The target is a DUF3299 domain-containing protein from Betaproteobacteria.

Target sequence: MRPALPSIAPISRRLLTGLALALLSLGALAQGSKAADYPEIQWEELVPRDWNPADSFRDLQHLAGLPDSDDRVQELYDRMRKVWDEAPTVPQLEGKAVKIPGFIVPLEGNANGLREFLLVPYFGACIHTPPPPANQIILVRSKTPLKGFETMSAVWVSGTLGRERKGSDMGVSGYSLQAARVVKYTGK

Starting minibinder sequence: MSKEERRERREELAEELAELHEEAEAVIEELEAMDPDEDPELREELLEELDDLYDQMFEVVNQLEGGPLYNMVMFRRIKRKVIRKFQ

Structure prediction before any mutation:
Amino acid sequence: MRPALPSIAPISRRLLTGLALALLSLGALAQGSKAADYPEIQWEELVPRDWNPADSFRDLQHLAGLPDSDDRVQELYDRMRKVWDEAPTVPQLEGKAVKIPGFIVPLEGNANGLREFLLVPYFGACIHTPPPPANQIILVRSKTPLKGFETMSAVWVSGTLGRERKGSDMGVSGYSLQAARVVKYTGK
Amino acid sequence: MSKEERRERREELAEELAELHEEAEAVIEELEAMDPDEDPELREELLEELDDLYDQMFEVVNQLEGGPLYNMVMFRRIKRKVIRKFQ
Repeated sequence: MRPALPSIAPISRRLLTGLALALLSLGALAQGSKAADYPEIQWEELVPRDWNPADSFRDLQHLAGLPDSDDRVQELYDRMRKVWDEAPTVPQLEGKAVKIPGFIVPLEGNANGLREFLLVPYFGACIHTPPPPANQIILVRSKTPLKGFETMSAVWVSGTLGRERKGSDMGVSGYSLQAARVVKYTGK
Repeated sequence: MSKEERRERREELAEELAELHEEAEAVIEELEAMDPDEDPELREELLEELDDLYDQMFEVVNQLEGGPLYNMVMFRRIKRKVIRKFQ
């Protein structure tokens, strides 16, 4: 003999339907953050569109022909360094998931690997050529030490971008990035 | 310009910079290894080559970033520091 199935009260169908939709919505919200998509961002997108640093130097252009020992050239240098180090960042980029390609300038590491480095837009920046503006330097932090990456290794860095101004011996970064992934750049 | 085209341009210029850097490092290594009193004509020639390599790096960086006045002033300082080591 099979036991009879208990009948469900009429109100339970509406409650079950509402609960299923609510559970699906809640589940989607809880899982949406795990689908980490790191859209590519360009180095040009890190520069505010209304920033015109050349305007800050226009009245000083004639000093560039003087020798470096001249005090007026020293003033020009100091003003340019300040403008570059104070380069503004884009407020809307705070907290964005991004990926960006660049070159490694090591800052912190040990035998286990790199934990902190600058990411720069071209080979030799901060090492062989002048530092870029602060809005073109990203301080990358990795919780997991990174092995097999050397000075000027070309990489993709994926993670959460932040607006953080920090000085180092290699230059001033205007952004930071908490790295989720760092991989060798292969042109793809 | 598309994102891929910007990356390709940066890659091309980065390769050119890497080559210029390797050439400059080779000249620096030669200058570090030589006895400056044995061949002053070669030493002068190497310093002129180093100066020219830095000028070429300056031109490449100007293609990567705006601010030719900034680049000129800063490259002149870098070049002076490097060359002064051998003078």

All structures and changes in binding here come from a prediction model, not from lab measurements.

Problem 1. What does N71→Q, in the binder's third helix, do to the starting design?

Solution. It ranks worse, so the start remains the running best. The asparagine has no consistent contact with the target, and with glutamine, one carbon longer, the binder cannot be placed reliably. The contacts do not explain the loss.

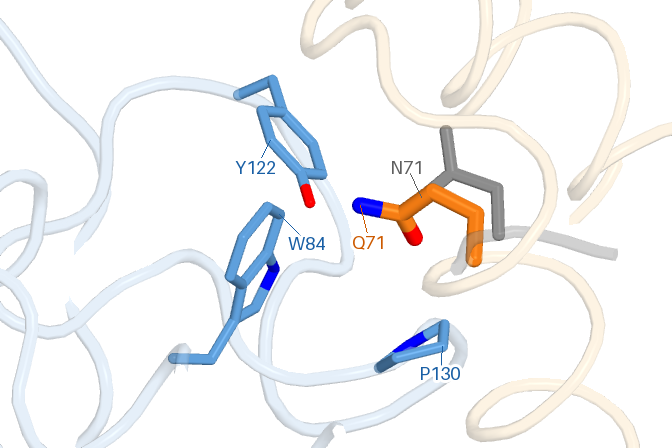
N71→Q, with the old side chain in gray, the new one in orange, and target W84, Y122 and P130 in blue. In every panel, a dashed line is a polar contact in that particular model; the description keeps to bonds found in a majority of the models.

Problem 2. How does Y70→F, also in the binder's third helix, fare?

Solution. Predicted binding is reduced. The tyrosine rests against target M80, W84 and P130 and hydrogen-bonds to the backbone of target P131. Phenylalanine keeps the ring but lacks the hydroxyl, and its binding arrangement is uncertain. A ring here may need that polar anchor.

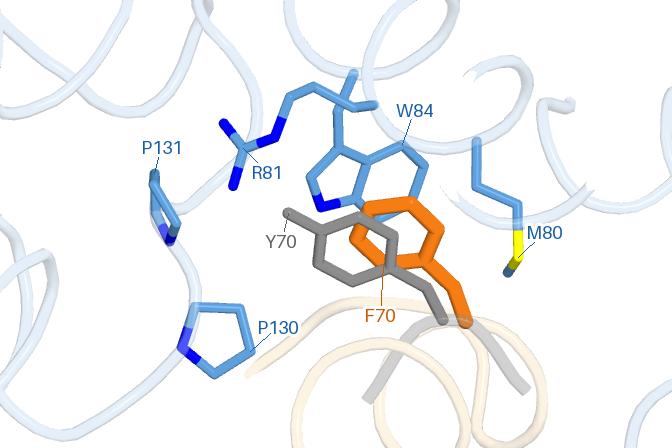
Y70→F beside target M80, W84, P130 and P131.

Problem 3. What follows from V61→F in the binder's second helix?

Solution. The design ranks lower. Valine fits against target Y122 and T129, whereas the variant yields no dependable model of the complex. The space may be too tight for an aromatic ring.

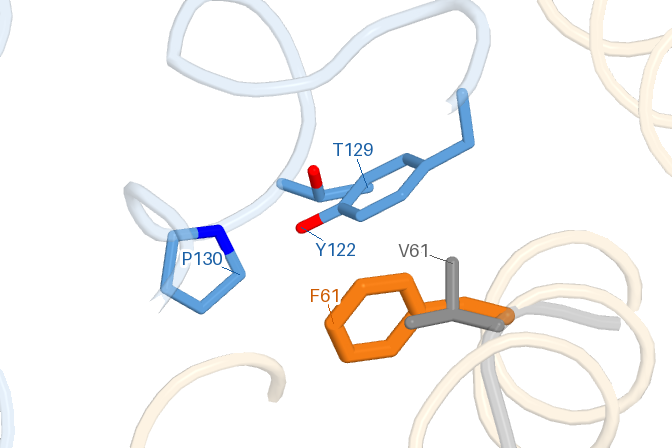
V61→F with target Y122, T129 and P130.

Problem 4. What is the effect of E65→I, in the loop between the binder's second and third helices?

Solution. Predicted binding is improved, and I65 enters the running best. Glutamate touches only target Y122, while isoleucine also reaches target P133. A nonpolar side chain probably suits these tyrosine and proline rings better than a charged one. Elsewhere, binder K3 gains a salt bridge to target E45, and binder R77 loses its hydrogen bond to target Q74.

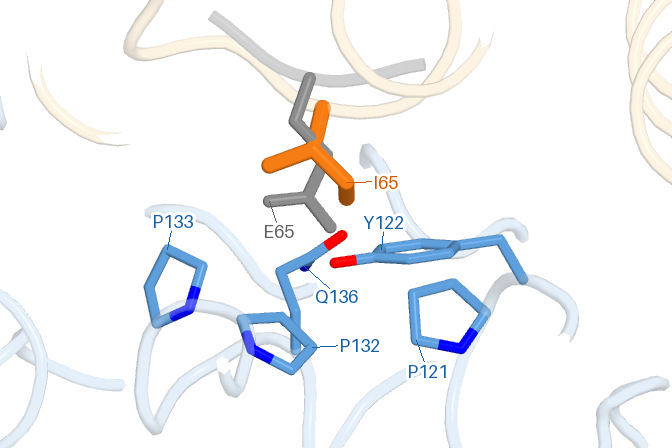
E65→I among target Y122, P132, P133 and Q136.

Problem 5. How does the running best respond to R7→F in its first helix?

Solution. It ranks far worse, so R7 stays. Arginine forms a salt bridge with target E40 and lies against target W156. With phenylalanine, the binder has no convincing placement, plausibly because a neutral ring cannot replace the charge pairing.

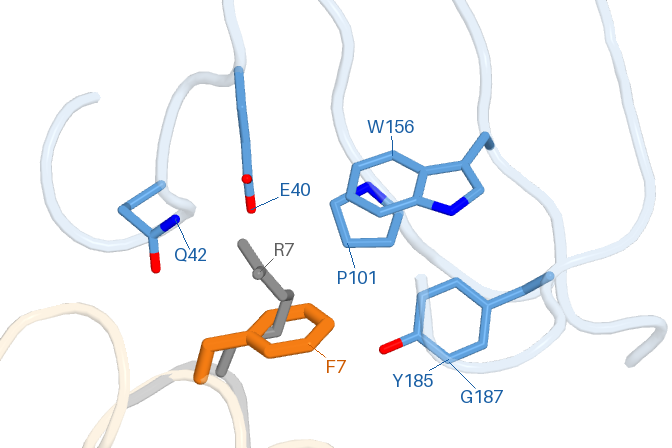
R7→F, with the variant laid onto the earlier design's pose, near target E40, W156 and Y185.

Problem 6. Where does L17→W, in the binder's first helix, rank?

Solution. It ranks lower, and leucine is kept. Leucine leans on target Y122, while tryptophan meets target F123, G124, H128 and T129 instead. Binder E11 and I65 gain contacts, but binder Y70 and F75 both part from target P130. The bulky ring may shift the fit of the third helix, so touching more residues need not help.

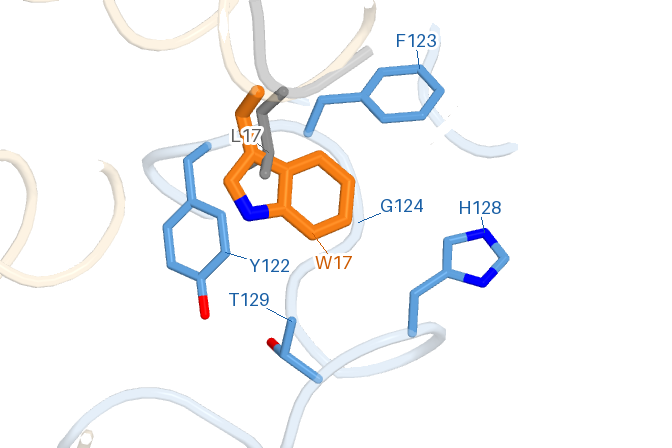
L17→W with target Y122, F123, H128 and T129.

Problem 7. What does R6→H in the binder's first helix do?

Solution. Predicted binding is essentially unchanged, and the change is not kept. Arginine only grazes target Q42 and E44. Histidine sits against both and hydrogen-bonds to E44, while binder K3 loses its salt bridge to target E45. These differences may be minor or may cancel.

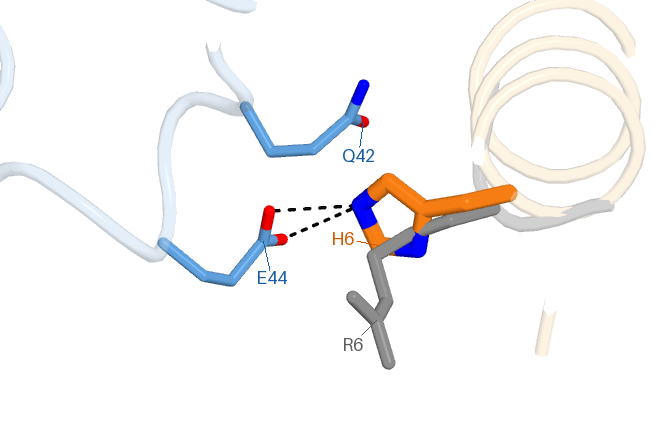
R6→H near target Q42 and E44, with the old binder laid onto the new pose.

Problem 8. How does A14→N, in the middle of the binder's first helix, compare with the running best?

Solution. It ranks far better and is carried forward alongside I65. Alanine touches target F103 alone. Asparagine keeps that contact, adds target Y122 and hydrogen-bonds to the backbone of target F123, so its short amide seems well placed to anchor this loop. New hydrogen bonds from binder E11 to target Y185 and from binder R77 to target Q74 accompany the gain.

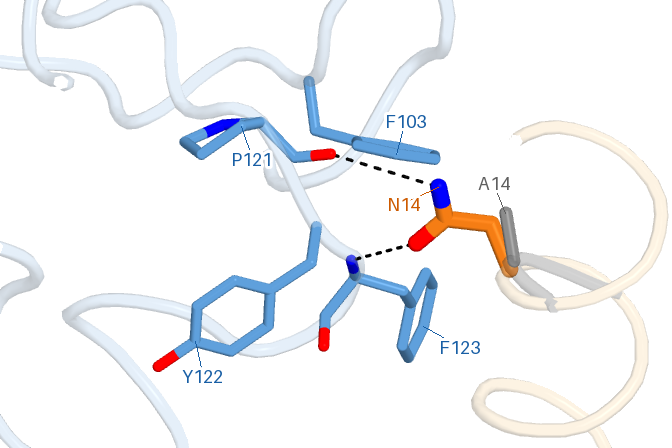
A14→N beside target F103, Y122 and F123.

Problem 9. What comes of K3→N, near the start of the binder's first helix?

Solution. The design ranks about the same, and K3 stays. Lysine hydrogen-bonds to the backbone of target E40, touches target Q42 and pairs with target E45. Asparagine merely rests on E40, and binder E11 loses its hydrogen bond to target Y185. These polar links appear to contribute little.

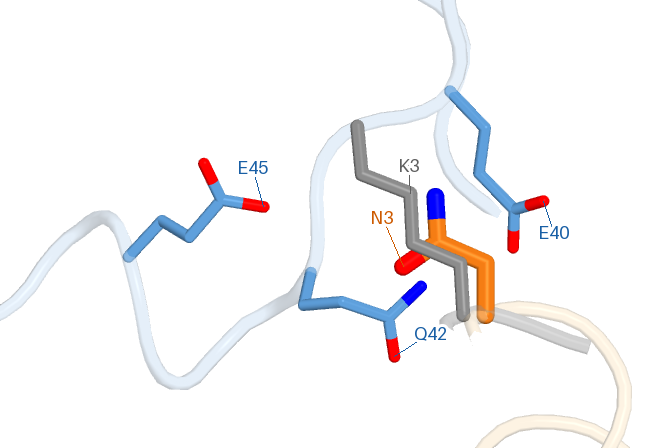
K3→N with target E40, Q42 and E45.

Problem 10. How does F75→I in the binder's third helix affect the design?

Solution. It is predicted to be harmful and is dropped. Phenylalanine reaches target T129, but isoleucine holds no lasting contact, which suggests that the ring's reach matters. Binder I65 also comes away from target P132, P133 and Q136.

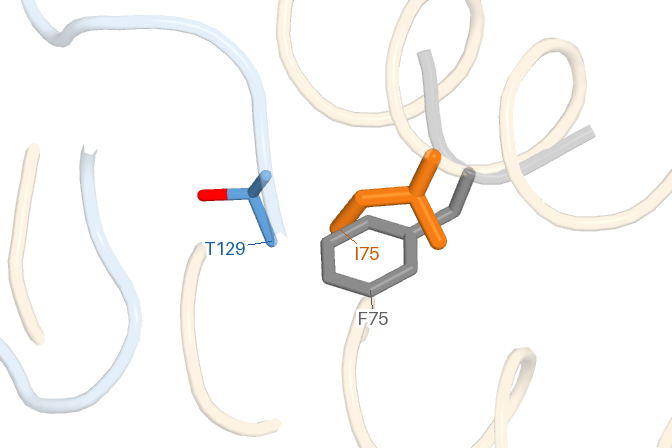
F75→I beside target T129.

Problem 11. Back in the binder's first helix, what does K3→H do?

Solution. It is predicted to be harmless, and the running best stands. Histidine lies against target E40 and Q42 without lysine's hydrogen bond or salt bridge. As with asparagine, the result suggests that this position does not need lysine's charge.

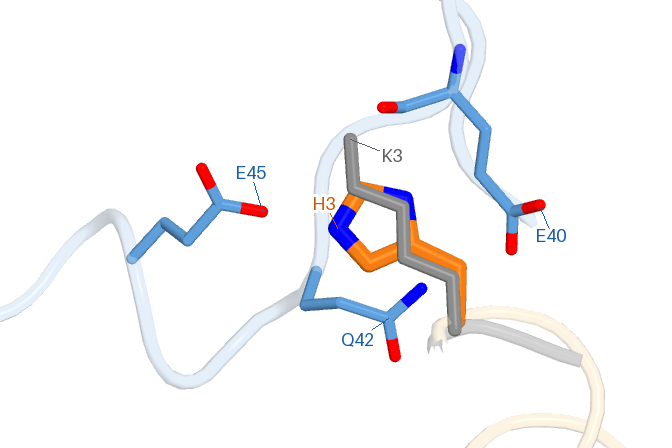
K3→H near target E40, Q42 and E45.

Problem 12. What happens when R6→A shortens a side chain in the same helix?

Solution. Predicted binding stays about level, and R6 is retained. Both arginine and alanine only brush target Q42. Together with the histidine trial, this points to a tolerant position at the edge of the interface.

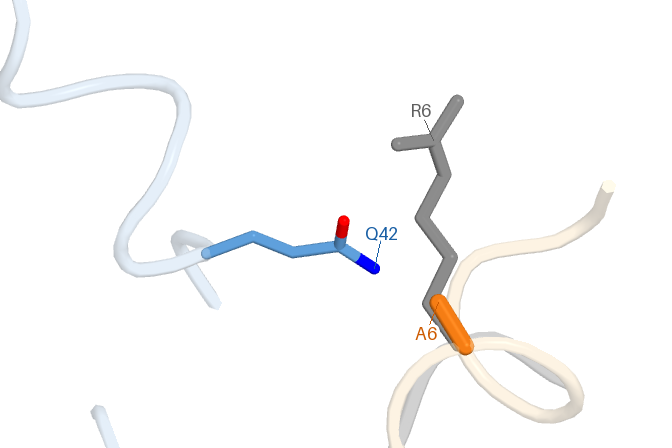
R6→A beside target Q42, with the old binder laid onto the new pose.

Problem 13. How does Y70→A in the binder's third helix turn out?

Solution. It ranks about the same and is not adopted. In the running best, tyrosine touches target M80, R81 and W84 and hydrogen-bonds to R81. Alanine meets target F57, M80 and W84, while binder V73, M74 and R76 gain contacts, so the helix may settle in a way that compensates. Phenylalanine's bulk might prevent such settling, though it was tried in a design without I65 and N14. Binder I65 loses the same contacts as with F75→I, so that loss alone is unlikely to explain the isoleucine result.

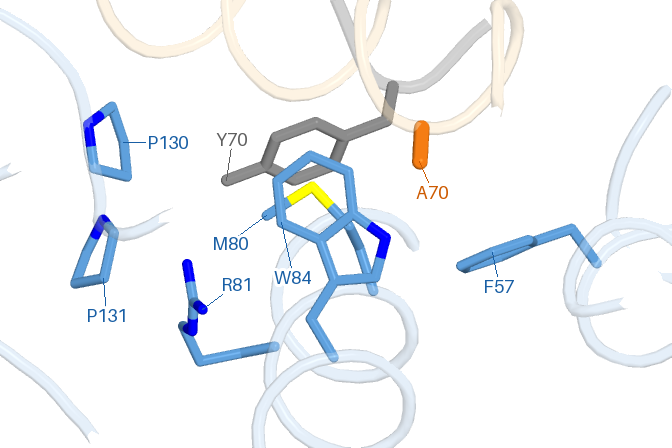
Y70→A among target F57, M80, R81 and W84.

Problem 14. What is the result of N14→I in the binder's first helix?

Solution. Predicted binding is greatly reduced, so N14 stays. Isoleucine still touches target F103 but loses target Y122 and the hydrogen bond to the target F123 backbone. Binder R7 and I65 also shed contacts. Isoleucine is roughly asparagine's size but nonpolar, and both it and alanine rank far below asparagine, which implicates the amide.

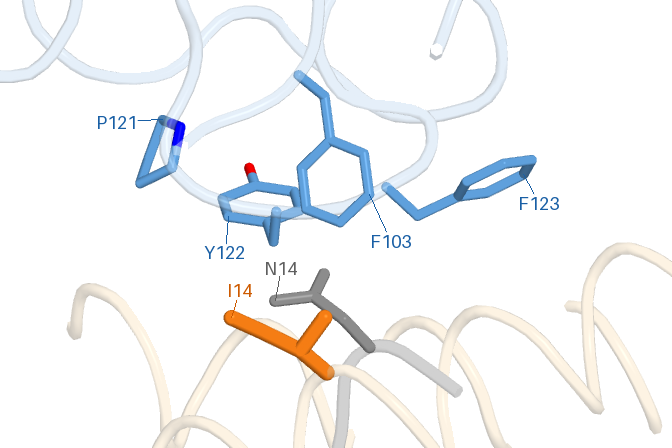
N14→I with target F103, Y122 and F123.

Problem 15. How does the design rank with R76→M in the binder's third helix?

Solution. It ranks about level, and R76 is kept. Arginine hydrogen-bonds to the backbones of target A64 and L66 and forms a salt bridge with target D68. Methionine only skims target A64 and G65. Binder R80, however, picks up the bonds to L66 and D68, so a nearby arginine may cover for the missing one.

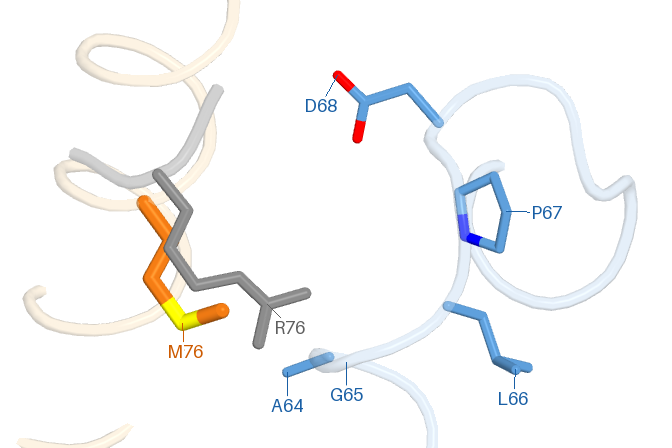
R76→M near target A64, G65, L66 and D68.

The best design overall carries E65→I and A14→N. It ranks far higher than the start, and its interface is predicted with confidence.

Final sequence: MSKEERRERREELNEELAELHEEAEAVIEELEAMDPDEDPELREELLEELDDLYDQMFEVVNQLIGGPLYNMVMFRRIKRKVIRKFQ

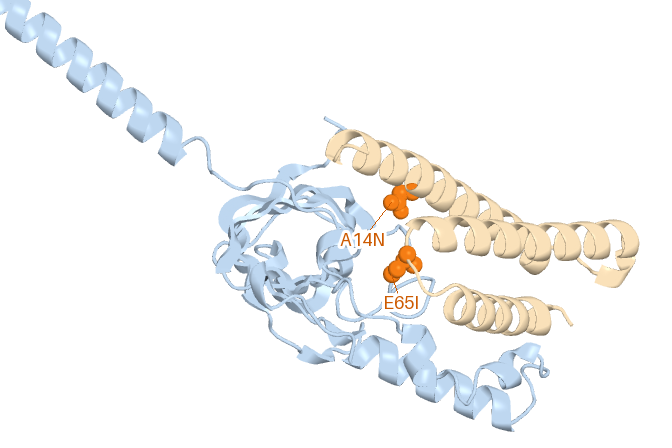
The final complex, with the target in pale blue, the binder in pale orange and the changed side chains, N14 and I65, as orange spheres.

The predictions favor a binder that holds the target loop around Y122 and F123 with a well-placed hydrogen bond and closely fitting nonpolar side chains. Binder position 14 does best with asparagine, whose amide reaches the loop's backbone, and position 65 with a hydrophobic residue against target Y122 and P133. Position 7 favors arginine, paired with target E40. Binder positions 17 and 61 suit modest aliphatic side chains, and position 75 a ring that reaches target T129.

Binder positions 3, 6 and 76 tolerate the substitutions tried, and position 70 accepts alanine, although phenylalanine ranks lower there in the starting design. The predictions argue against aromatic replacements at 7, 17 and 61, nonpolar residues at 14, isoleucine at 75 and glutamine at 71.